# Mutating a helical minibinder against a DUF6455 family protein

The target was a DUF6455 family protein from Phyllobacteriaceae, or possibly one domain of it: MGNLADRIGAKARNMSEMFEQCGVAPTALAMDRLGFTLAAAARSCMLCPAEKECRLWLDLQGSAGRADPPSFCPNAGRIHRARELAL

The starting binder had 90 residues: DKSSKFSKEFSEPIVALAKAAIKLVKKVKNEKEKKEIIEIFLSSFLGNFIDAALLLAEDYDEEIKKEIMEMASEFTKEFEEALLELLKNN

In silico complex, binder last:
């Protein structure tokens, strides 16, 4: 199994969990700019320097699903915008 | 096996992209325009994915390139399957 594929998969899981914890459906991002917003979100997570902080933050969250994204998250702005649009 | 782990972790964004593409395609009449819209959704994600994967890998030997292209091919297959499934149900 490729180490790169495992690393990328872990980052994708972190992204999905962050959306869930913050109450954001991925479709909200996919509907924006012909999918570019979701593509940029995924790229940002793949290149994120704060992966360890992200994993720790996610592991500390309960089941609320309404958290504000942490300031280190490269998708914080995208998440805030998606929540303002109520999707 | 390694490929199935990758597609499993990306299944949610793949389905989201397919749903968005379908919603937009249903608003246009021109078949060429429909194909172009679908290609934009797929190519924008794949372009961003390949770029990020190359940067993350830091090396670009042939094995790494092959692995990245296999992941991209897997994404493409899953996206096309999601499109077909959504069209069958709608």
């Amino acid at each position: 199994m490729g180490n790169l594929a495992d690393r990328i998969g872990a980052k994708a899981r972190n992204m999905s969990e962050m959306f869930e914890q913050c109450g954001v459906a991925p479709t909200a991002l996919a509907m924006d700019r012909l999918g570019f917003t979701l593509a940029a979100a995924a790229r940002s997570c793949m290149l994120c320097p704060a992966e360890k902080e992200c994993r720790l933050w996610l592991d500390l969250q309960g089941s609320a699903g309404r958290a504000d994204p942490p300031s280190f998250c490269p998708n914080a702005g995208r998440i805030h915008r998606a929540r303002e649009l109520a999707l | 096996d390694k490929s199935s782990k990758f597609s499993k972790e990306f299944s949610e964004p793949i389905v989201a992209l397919a749903k968005a593409a379908i919603k937009l395609v249903k608003k246009v009449k021109n078949e060429k325009e429909k194909k172009e819209i679908i290609e934009i959704f797929l190519s924008s994600f794949l372009g961003n994915f390949i770029d990020a994967a190359l940067l993350l890998a830091e090396d670009y030997d042939e094995e790494i390139k092959k692995e990245i292209m296999e992941m991209a091919s897997e994404f493409t297959k899953e996206f096309e399957e999601a499109l077909l499934e959504l069209l069958k149900n709608n």

The site comprised the target's N-terminal region up to Ser16 and a largely nonpolar stretch from Pro26 to Leu47, with positive charges at Arg7, Lys11, Arg13 and Arg43. Binder helices 1 and 2 spanned both regions, while helix 3 lay near the target's N terminus.

All structures, and all verdicts on whether binding rose, fell or held steady, were computed rather than measured. Each design was made by mutating the template, the best binder up to that point.

## Design 1: A20I + F41L

Binder Ala20, on helix 1, lay against target Ala30 and Met31, and binder Phe41, on helix 2, covered target Leu34 and Gly35. With both mutated, predicted binding was much weaker, and the starting template was kept.

No reliable complex emerged. Branched isoleucine may have crowded a close approach, or leucine may have covered the target's loop less well than a flat ring.

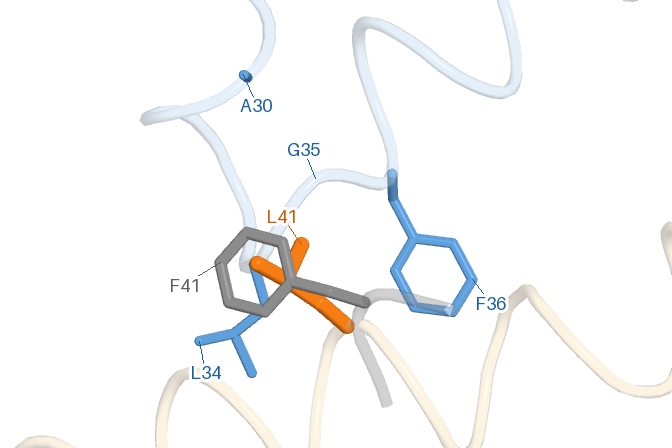
F41L laid onto the template's pose near target Leu34 and Gly35, with the old side chain gray, the new one orange and target residues blue. Only one of the repeated predictions is pictured each time, with dashes for its possible hydrogen bonds; the text follows the consensus of the predictions, so the two can differ.

## Design 2: F45E + L56I

On binder helix 2, Phe45 rested on target Ala39 and Ala42, and Leu56 on target Leu4, Arg7 and Lys11. This design was expected to be a much weaker binder and was dropped.

Its placement on the target was uncertain. Burying a carboxylate against alanines would probably be costly, although the altered branching at position 56 could also have mattered.

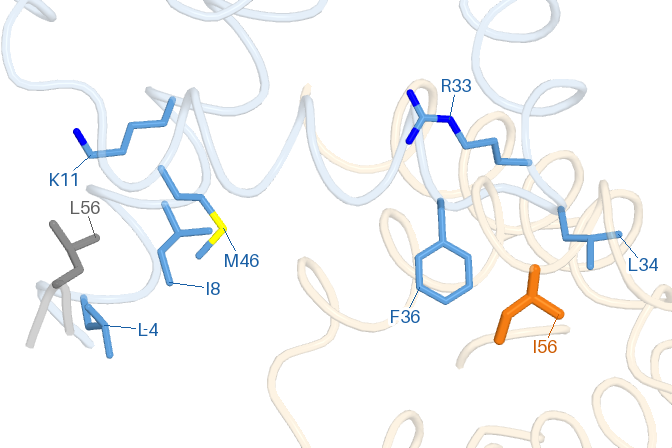
L56I overlaid on the template's pose, with target residues including Leu4, Ile8 and Lys11.

## Design 3: L24A + F45V

Both mutations shortened nonpolar binder residues: Leu24, which grazed target Leu34, and Phe45, over target Ala39 and Ala42. Predicted binding became far weaker, so the template stood.

The complex could not be modelled confidently. Since valine adds no charge, the result suggested that position 45 needed reach as well as hydrophobicity, though losing Leu24 might have loosened the binder's fold.

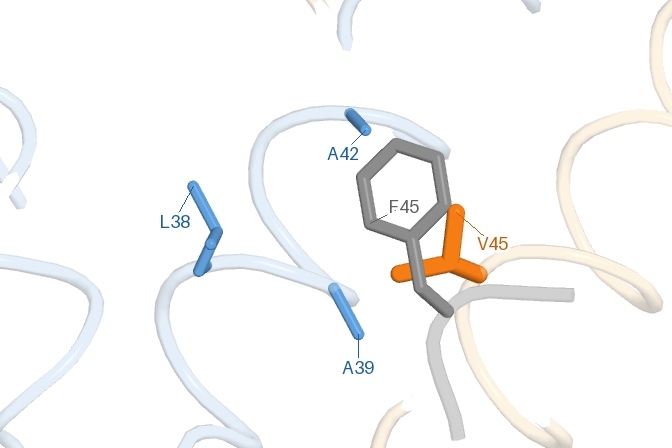
F45V beside target Leu38, Ala39 and Ala42.

## Design 4: K2R + L17R + F45W + N48M

Binder Lys2 had no lasting partner, Leu17 touched target Leu38, Phe45 covered target Ala39 and Ala42, and Asn48 met target Ala39 and Arg43. The combination gave much weaker predicted binding and was discarded.

No dependable contacts could be read. Arginine's charge beside a nonpolar surface and tryptophan's extra bulk were both plausible causes.

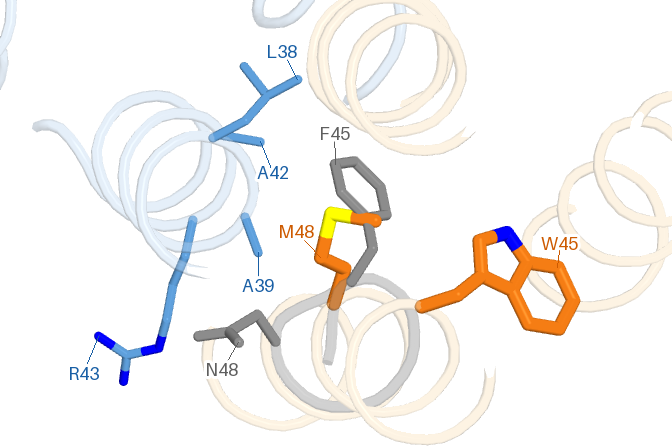
F45W + N48M superposed on the template's pose, near target Leu38, Ala39, Ala42 and Arg43.

## Design 5: D1I + A52Q

Binder Asp1 made no regular contact, whereas Ala52, on helix 2, nestled among target Arg43, Met46 and Leu47. The mutant was expected to be a far weaker binder than the template, which was retained.

No convincing binding mode was found. Glutamine probably fitted poorly where a methyl group had sufficed, and its amide may have lacked hydrogen-bond partners.

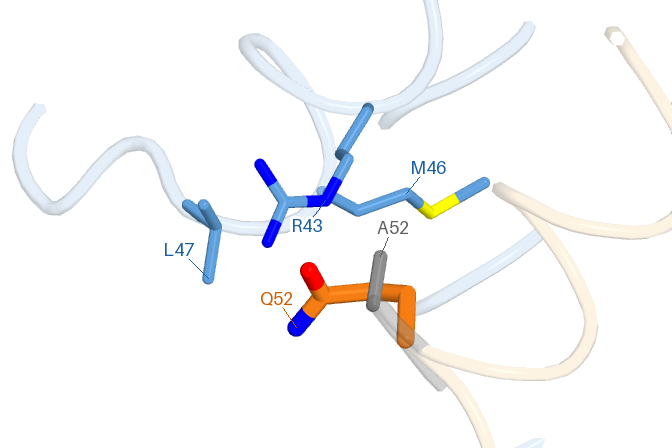
A52Q among target Arg43, Met46 and Leu47.

## Design 6: K5Y + E12Q + L17I + F41W

Binder Lys5 brushed target Asp6, and Glu12 hydrogen-bonded to target Ser16 while touching Pro26. Binder Leu17 met target Leu38, and Phe41 lay on target Leu34 and Gly35. Predicted binding was much weaker, and none of the mutations was kept.

The binder's position was again unresolved. Tryptophan may have been too large for the target's loop, but its effect could not be separated from the others.

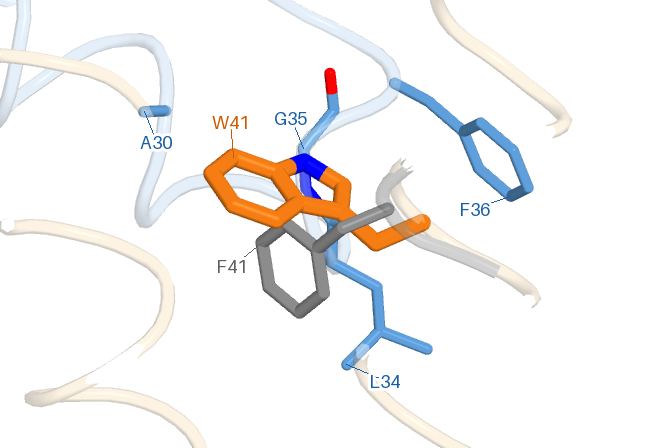
F41W near target Ala30, Leu34, Gly35 and Phe36.

## Design 7: K2F + P13Y + K19T + L56D

Binder Lys2 was free of the target, Pro13 skimmed target Met15, Ser16 and Leu38, and Lys19 grazed target Thr27. Binder Leu56 lay against target Leu4, Arg7 and Lys11. The design was set aside with weaker predicted binding.

Binder Tyr13 gained packing and hydrogen bonds around target Ala12 and Ser16, and Asp56 formed a salt bridge with target Arg7. However, binder Glu9 lost its salt bridge to target Arg13, and Glu12 its hydrogen bond to target Ser16. The gains apparently did not repay these losses and the removal of leucine.

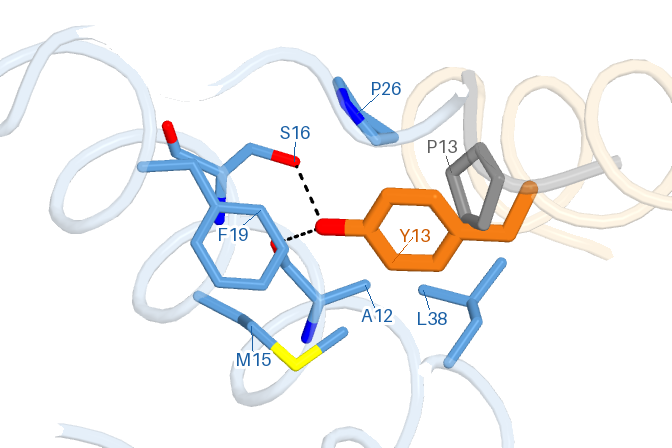
P13Y with target residues including Ala12, Met15, Ser16 and Pro26.

## Design 8: L17F + A52G

These mutations enlarged binder Leu17, beside target Leu38, and removed the methyl of binder Ala52 from among target Arg43, Met46 and Leu47. Predicted binding was far weaker, leaving the template unchanged.

Binder Phe17 reached target Gly35, Leu38 and Ala39, but binder Phe45 lost both its alanine partners, and Gly52 made scant contact. The new ring may have displaced Phe45, while glycine may have destabilized helix 2.

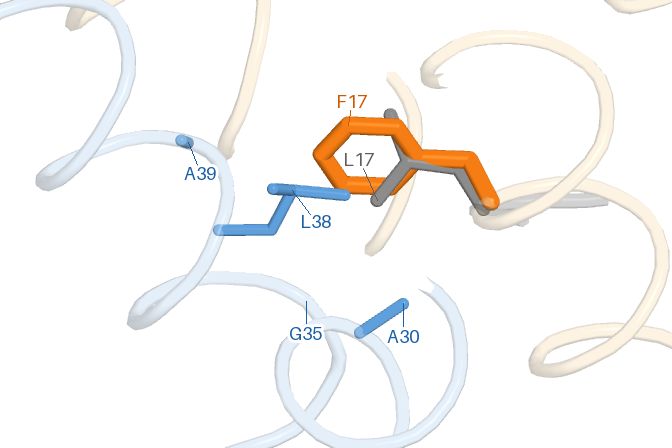
L17F beside target Gly35, Leu38 and Ala39.

## Design 9: E9D + E12P + P13A + N48H

Binder Glu9 touched target Gly9 and formed a salt bridge with target Arg13. Binder Glu12 engaged target Ser16 and Pro26, Pro13 made only glancing contacts, and Asn48 met target Ala39 and Arg43. This design was expected to be a stronger binder and became the template.

Binder Asp9 preserved the salt bridge, while Pro12 and Ala13 touched the target lightly. His48 kept asparagine's partners and added target Phe36 and Ala40. The ring's broader packing may have helped, as might shifting the proline along helix 1, but neither was tested alone.

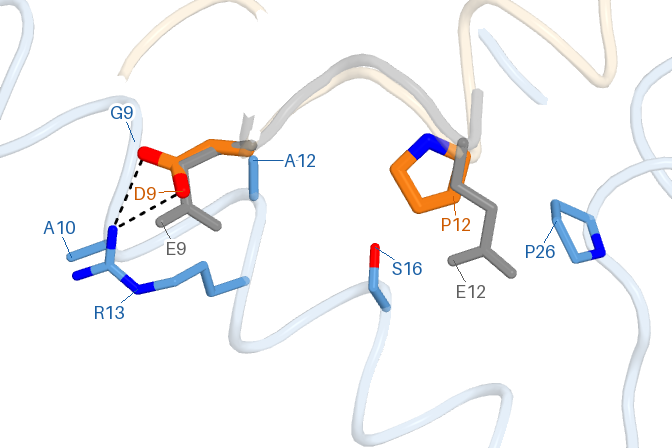
E9D + E12P near target Gly9, Arg13, Ser16 and Pro26.

## Design 10: F10M + Y60P

Binder Phe10, on helix 1, leaned on target Ile8 and Ala12, while binder Tyr60 sat in a loop without a regular target partner. Predicted binding was stronger, and both mutations were carried into the new template.

Binder Met10 only grazed target Ala12, and Pro60 stayed clear. Binder Pro12 settled onto target Ser16, but some packing on target Thr27 and Leu4 disappeared. These contacts did not explain the gain; proline may have stiffened the loop.

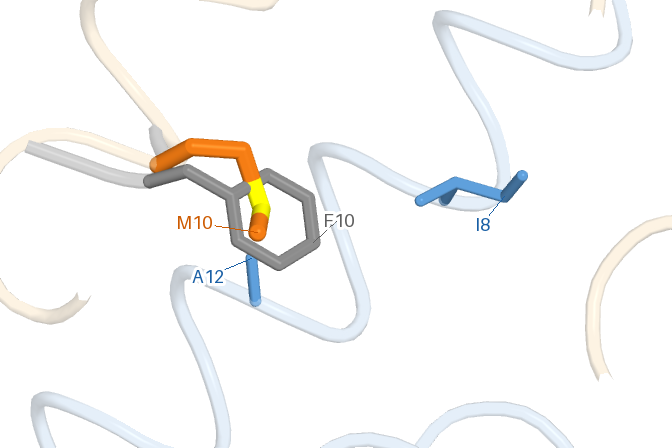
F10M beside target Ile8 and Ala12.

## Design 11: S44H + L55E

On binder helix 2, Ser44 brushed target Phe36 and Ala39, and Leu55 touched target Leu47. Predicted binding was about the same, so design 10 remained the template.

Binder His44 hydrogen-bonded to the backbone of target Leu34, and Glu55 paired with target Arg43 while still touching Leu47. Binder Leu17 and His48 lost packing on target Leu38 and Arg43, respectively, perhaps offsetting those gains.

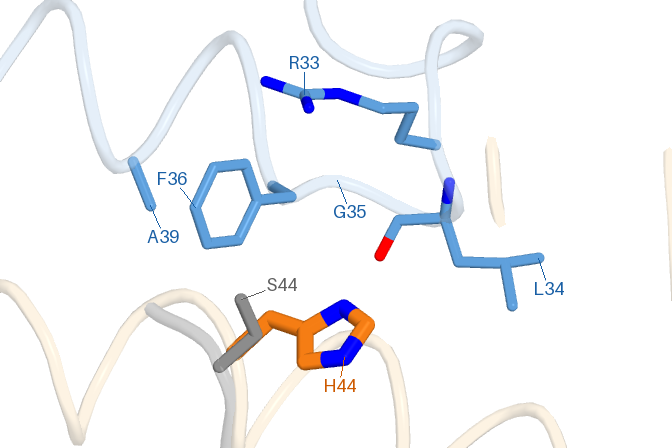
S44H with target residues including Leu34, Phe36 and Ala39.

## Design 12: A52F + E67K

Binder Ala52 faced target Arg43, Met46 and Leu47, while Glu67, on helix 3, hydrogen-bonded to the backbone of target Gly2, Leu4 and Ala5. The result was expected to be a weaker binder and was not adopted.

Binder Phe52 reached target Ile8 and Ala42, but neighbouring binder residues Phe49 and Leu56 lost contacts, suggesting crowding. Lys67 disengaged, probably because lysine cannot accept hydrogen bonds from backbone amides as glutamate can.

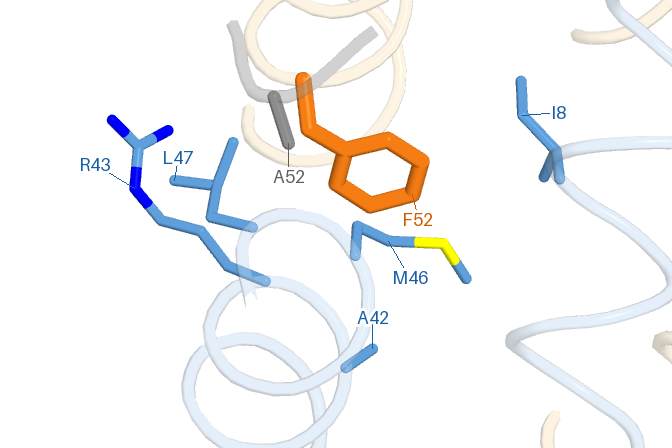
A52F among target Ile8, Ala42, Arg43, Met46 and Leu47.

## Design 13: D51G + L55E

Binder Asp51 formed a salt bridge with target Arg43, and Leu55, a helical turn away, touched target Leu47. The mutations left predicted binding essentially unchanged, and the template stayed.

Binder Gly51 hardly reached the arginine, but Glu55 took over the salt bridge and maintained the packing. The negative charge could apparently be supplied from either position.

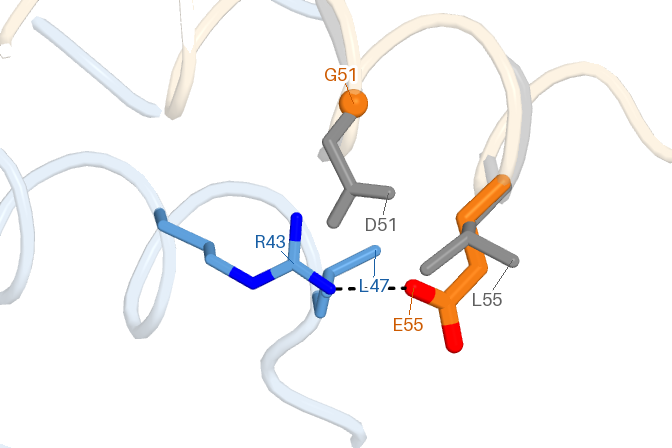
D51G + L55E beside target Arg43 and Leu47.

## Design 14: F6Y + L17I

In this template, binder Phe6 touched target Met1, and binder Leu17 target Leu38. The design was expected to be a comparable binder and did not replace it.

Binder Tyr6 shifted to target Ala5, and Ile17 only skimmed target Ala30 and Leu38. New packing by binder Met10 and Ala57 may have compensated. Tolerance of L17I here suggested that it did not by itself account for design 6.

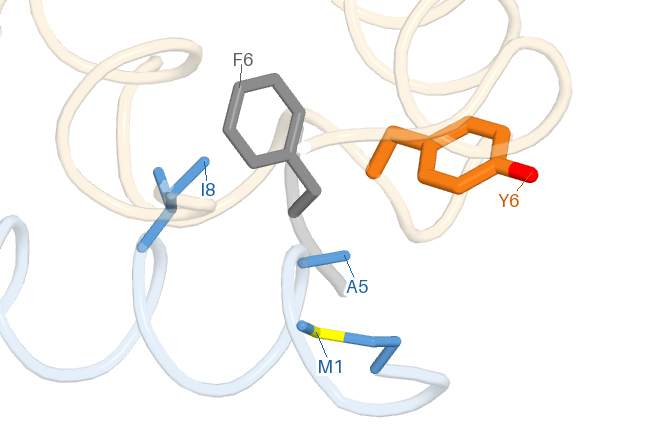
F6Y near target Met1, Ala5 and Ile8.

## Design 15: F6Y + A16L

Binder Phe6, beside target Met1, was mutated again, now with binder Ala16, which rested on target Pro26. Predicted binding was weaker, and the template was kept.

Binder Leu16 touched target Pro26 and Thr27, Tyr6 scarcely reached target Ala5, and Glu67 lost its hydrogen bond to target Gly2. Because design 14 tolerated F6Y, A16L was the likelier cause, perhaps by wedging the helices apart.

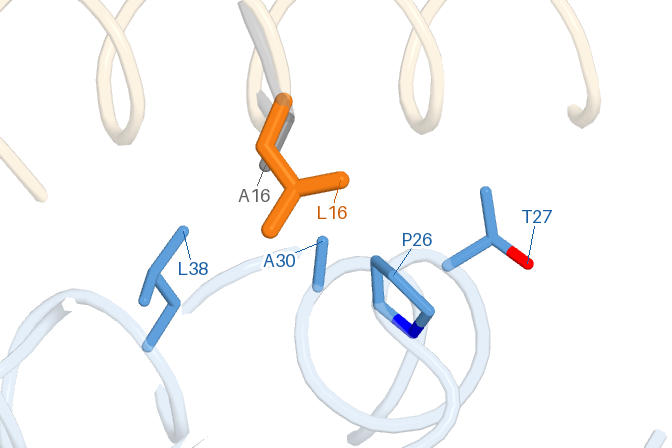
A16L beside target Pro26, Thr27, Ala30 and Leu38.

## Design 16: F41Y + F49N + L55Y + L56G

Along binder helix 2, Phe41 covered target Leu34 and Gly35, Phe49 target Ile8 and Met46, and Leu55 target Leu47. Binder Leu56 met target Leu4, Arg7, Ile8 and Lys11. The mutant was expected to be a weaker binder and went no further.

Binder Tyr41 and Asn49 made hydrogen bonds to the target's backbone, but Tyr55 and Gly56 lost contact, and Ala52 left target Met46 and Leu47. The polar bonds probably could not replace so much nonpolar packing.

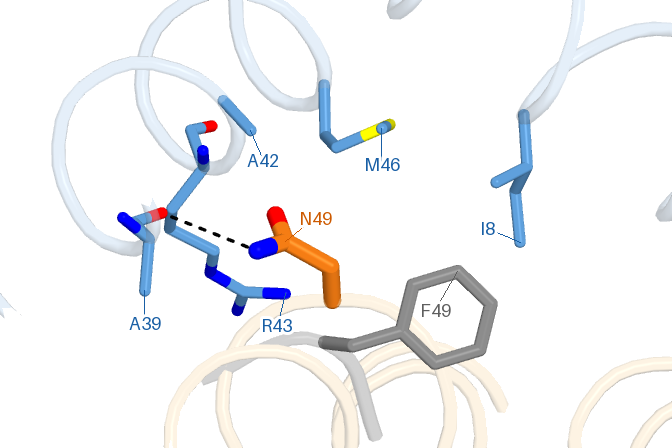
F49N among target Ile8, Ala39, Ala42, Arg43 and Met46.

## Design 17: L56Y + E67L

Binder Leu56 lay on the target's first helix, and binder Glu67 bonded to the backbone at its start. Replacing both made predicted binding weaker, so neither mutation was retained.

Binder Tyr56 kept leucine's partners and added target Met46. Leu67 touched target Met1 and Leu4 but made no hydrogen bonds. As in design 12, the likely cost was losing a carboxylate suited to the exposed amides at a helix's N terminus.

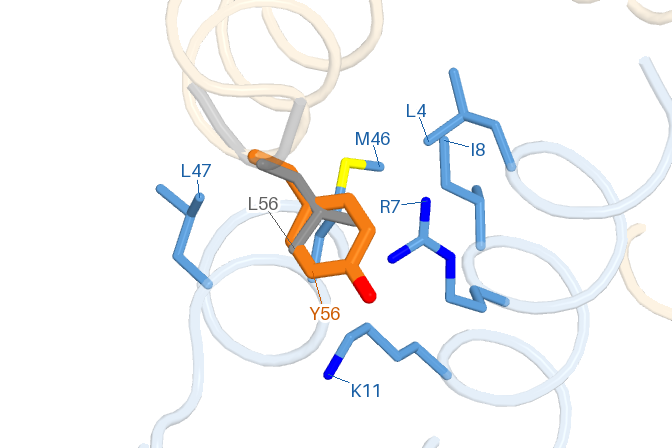
L56Y with target residues including Leu4, Arg7, Ile8, Lys11 and Met46.

## Design 18: D9Y + F45V + H48D + A52L

Binder Asp9 paired with target Arg13, while binder Phe45, His48 and Ala52 lined the target helix from Phe36 to Leu47. Predicted binding was much weaker, and the design was rejected.

No trustworthy complex was obtained. Removing a salt bridge while reshaping the centre of the interface probably disrupted several contacts at once.

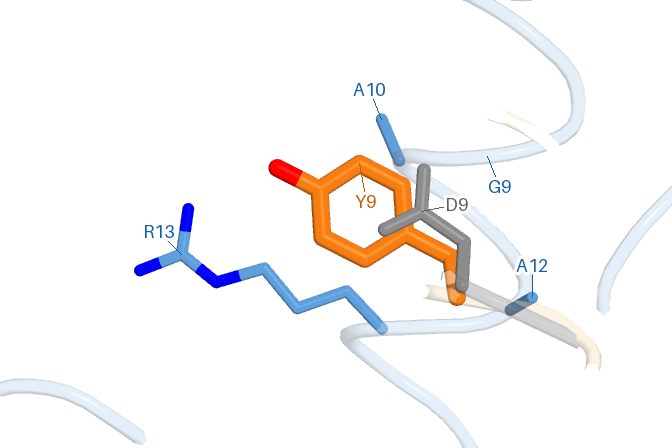
D9Y near target Gly9, Ala10, Ala12 and Arg13.

## The final template: E9D + F10M + E12P + P13A + N48H + Y60P

Design 10 was the best overall, with a confidently modelled interface and stronger predicted binding than the starting binder: DKSSKFSKDMSPAIVALAKAAIKLVKKVKNEKEKKEIIEIFLSSFLGHFIDAALLLAEDPDEEIKKEIMEMASEFTKEFEEALLELLKNN

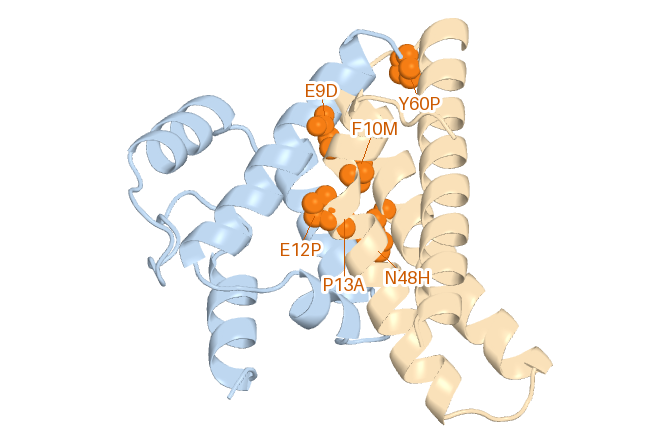
The final complex, with the target pale blue, the binder pale orange and side chains that differ from the start as orange spheres.

## What this target wants from a binder

Because mutations always came in groups, preferences at single positions remained inferences. The predictions favored a nonpolar face on binder helix 2: Phe41 on target Leu34 and Gly35, Phe45 over target Ala39 and Ala42, Phe49 against target Ile8 and Met46, a small Ala52, and Leu56 on the target's first helix. On binder helix 1, they favored alanines at 16 and 20 and a medium aliphatic residue at 17.

Around this core, they favored acidic binder residues at 9 for target Arg13, at 51 or 55 for target Arg43, and at 67 for the target's N-terminal backbone. Binder His48, Met10, Pro60 and the shifted helix 1 proline belonged to favorable combinations. The predictions argued against replacing binder Phe45, resizing the closely packed alanines, putting charge on nonpolar patches, or trading hydrophobic packing for extra hydrogen bonds.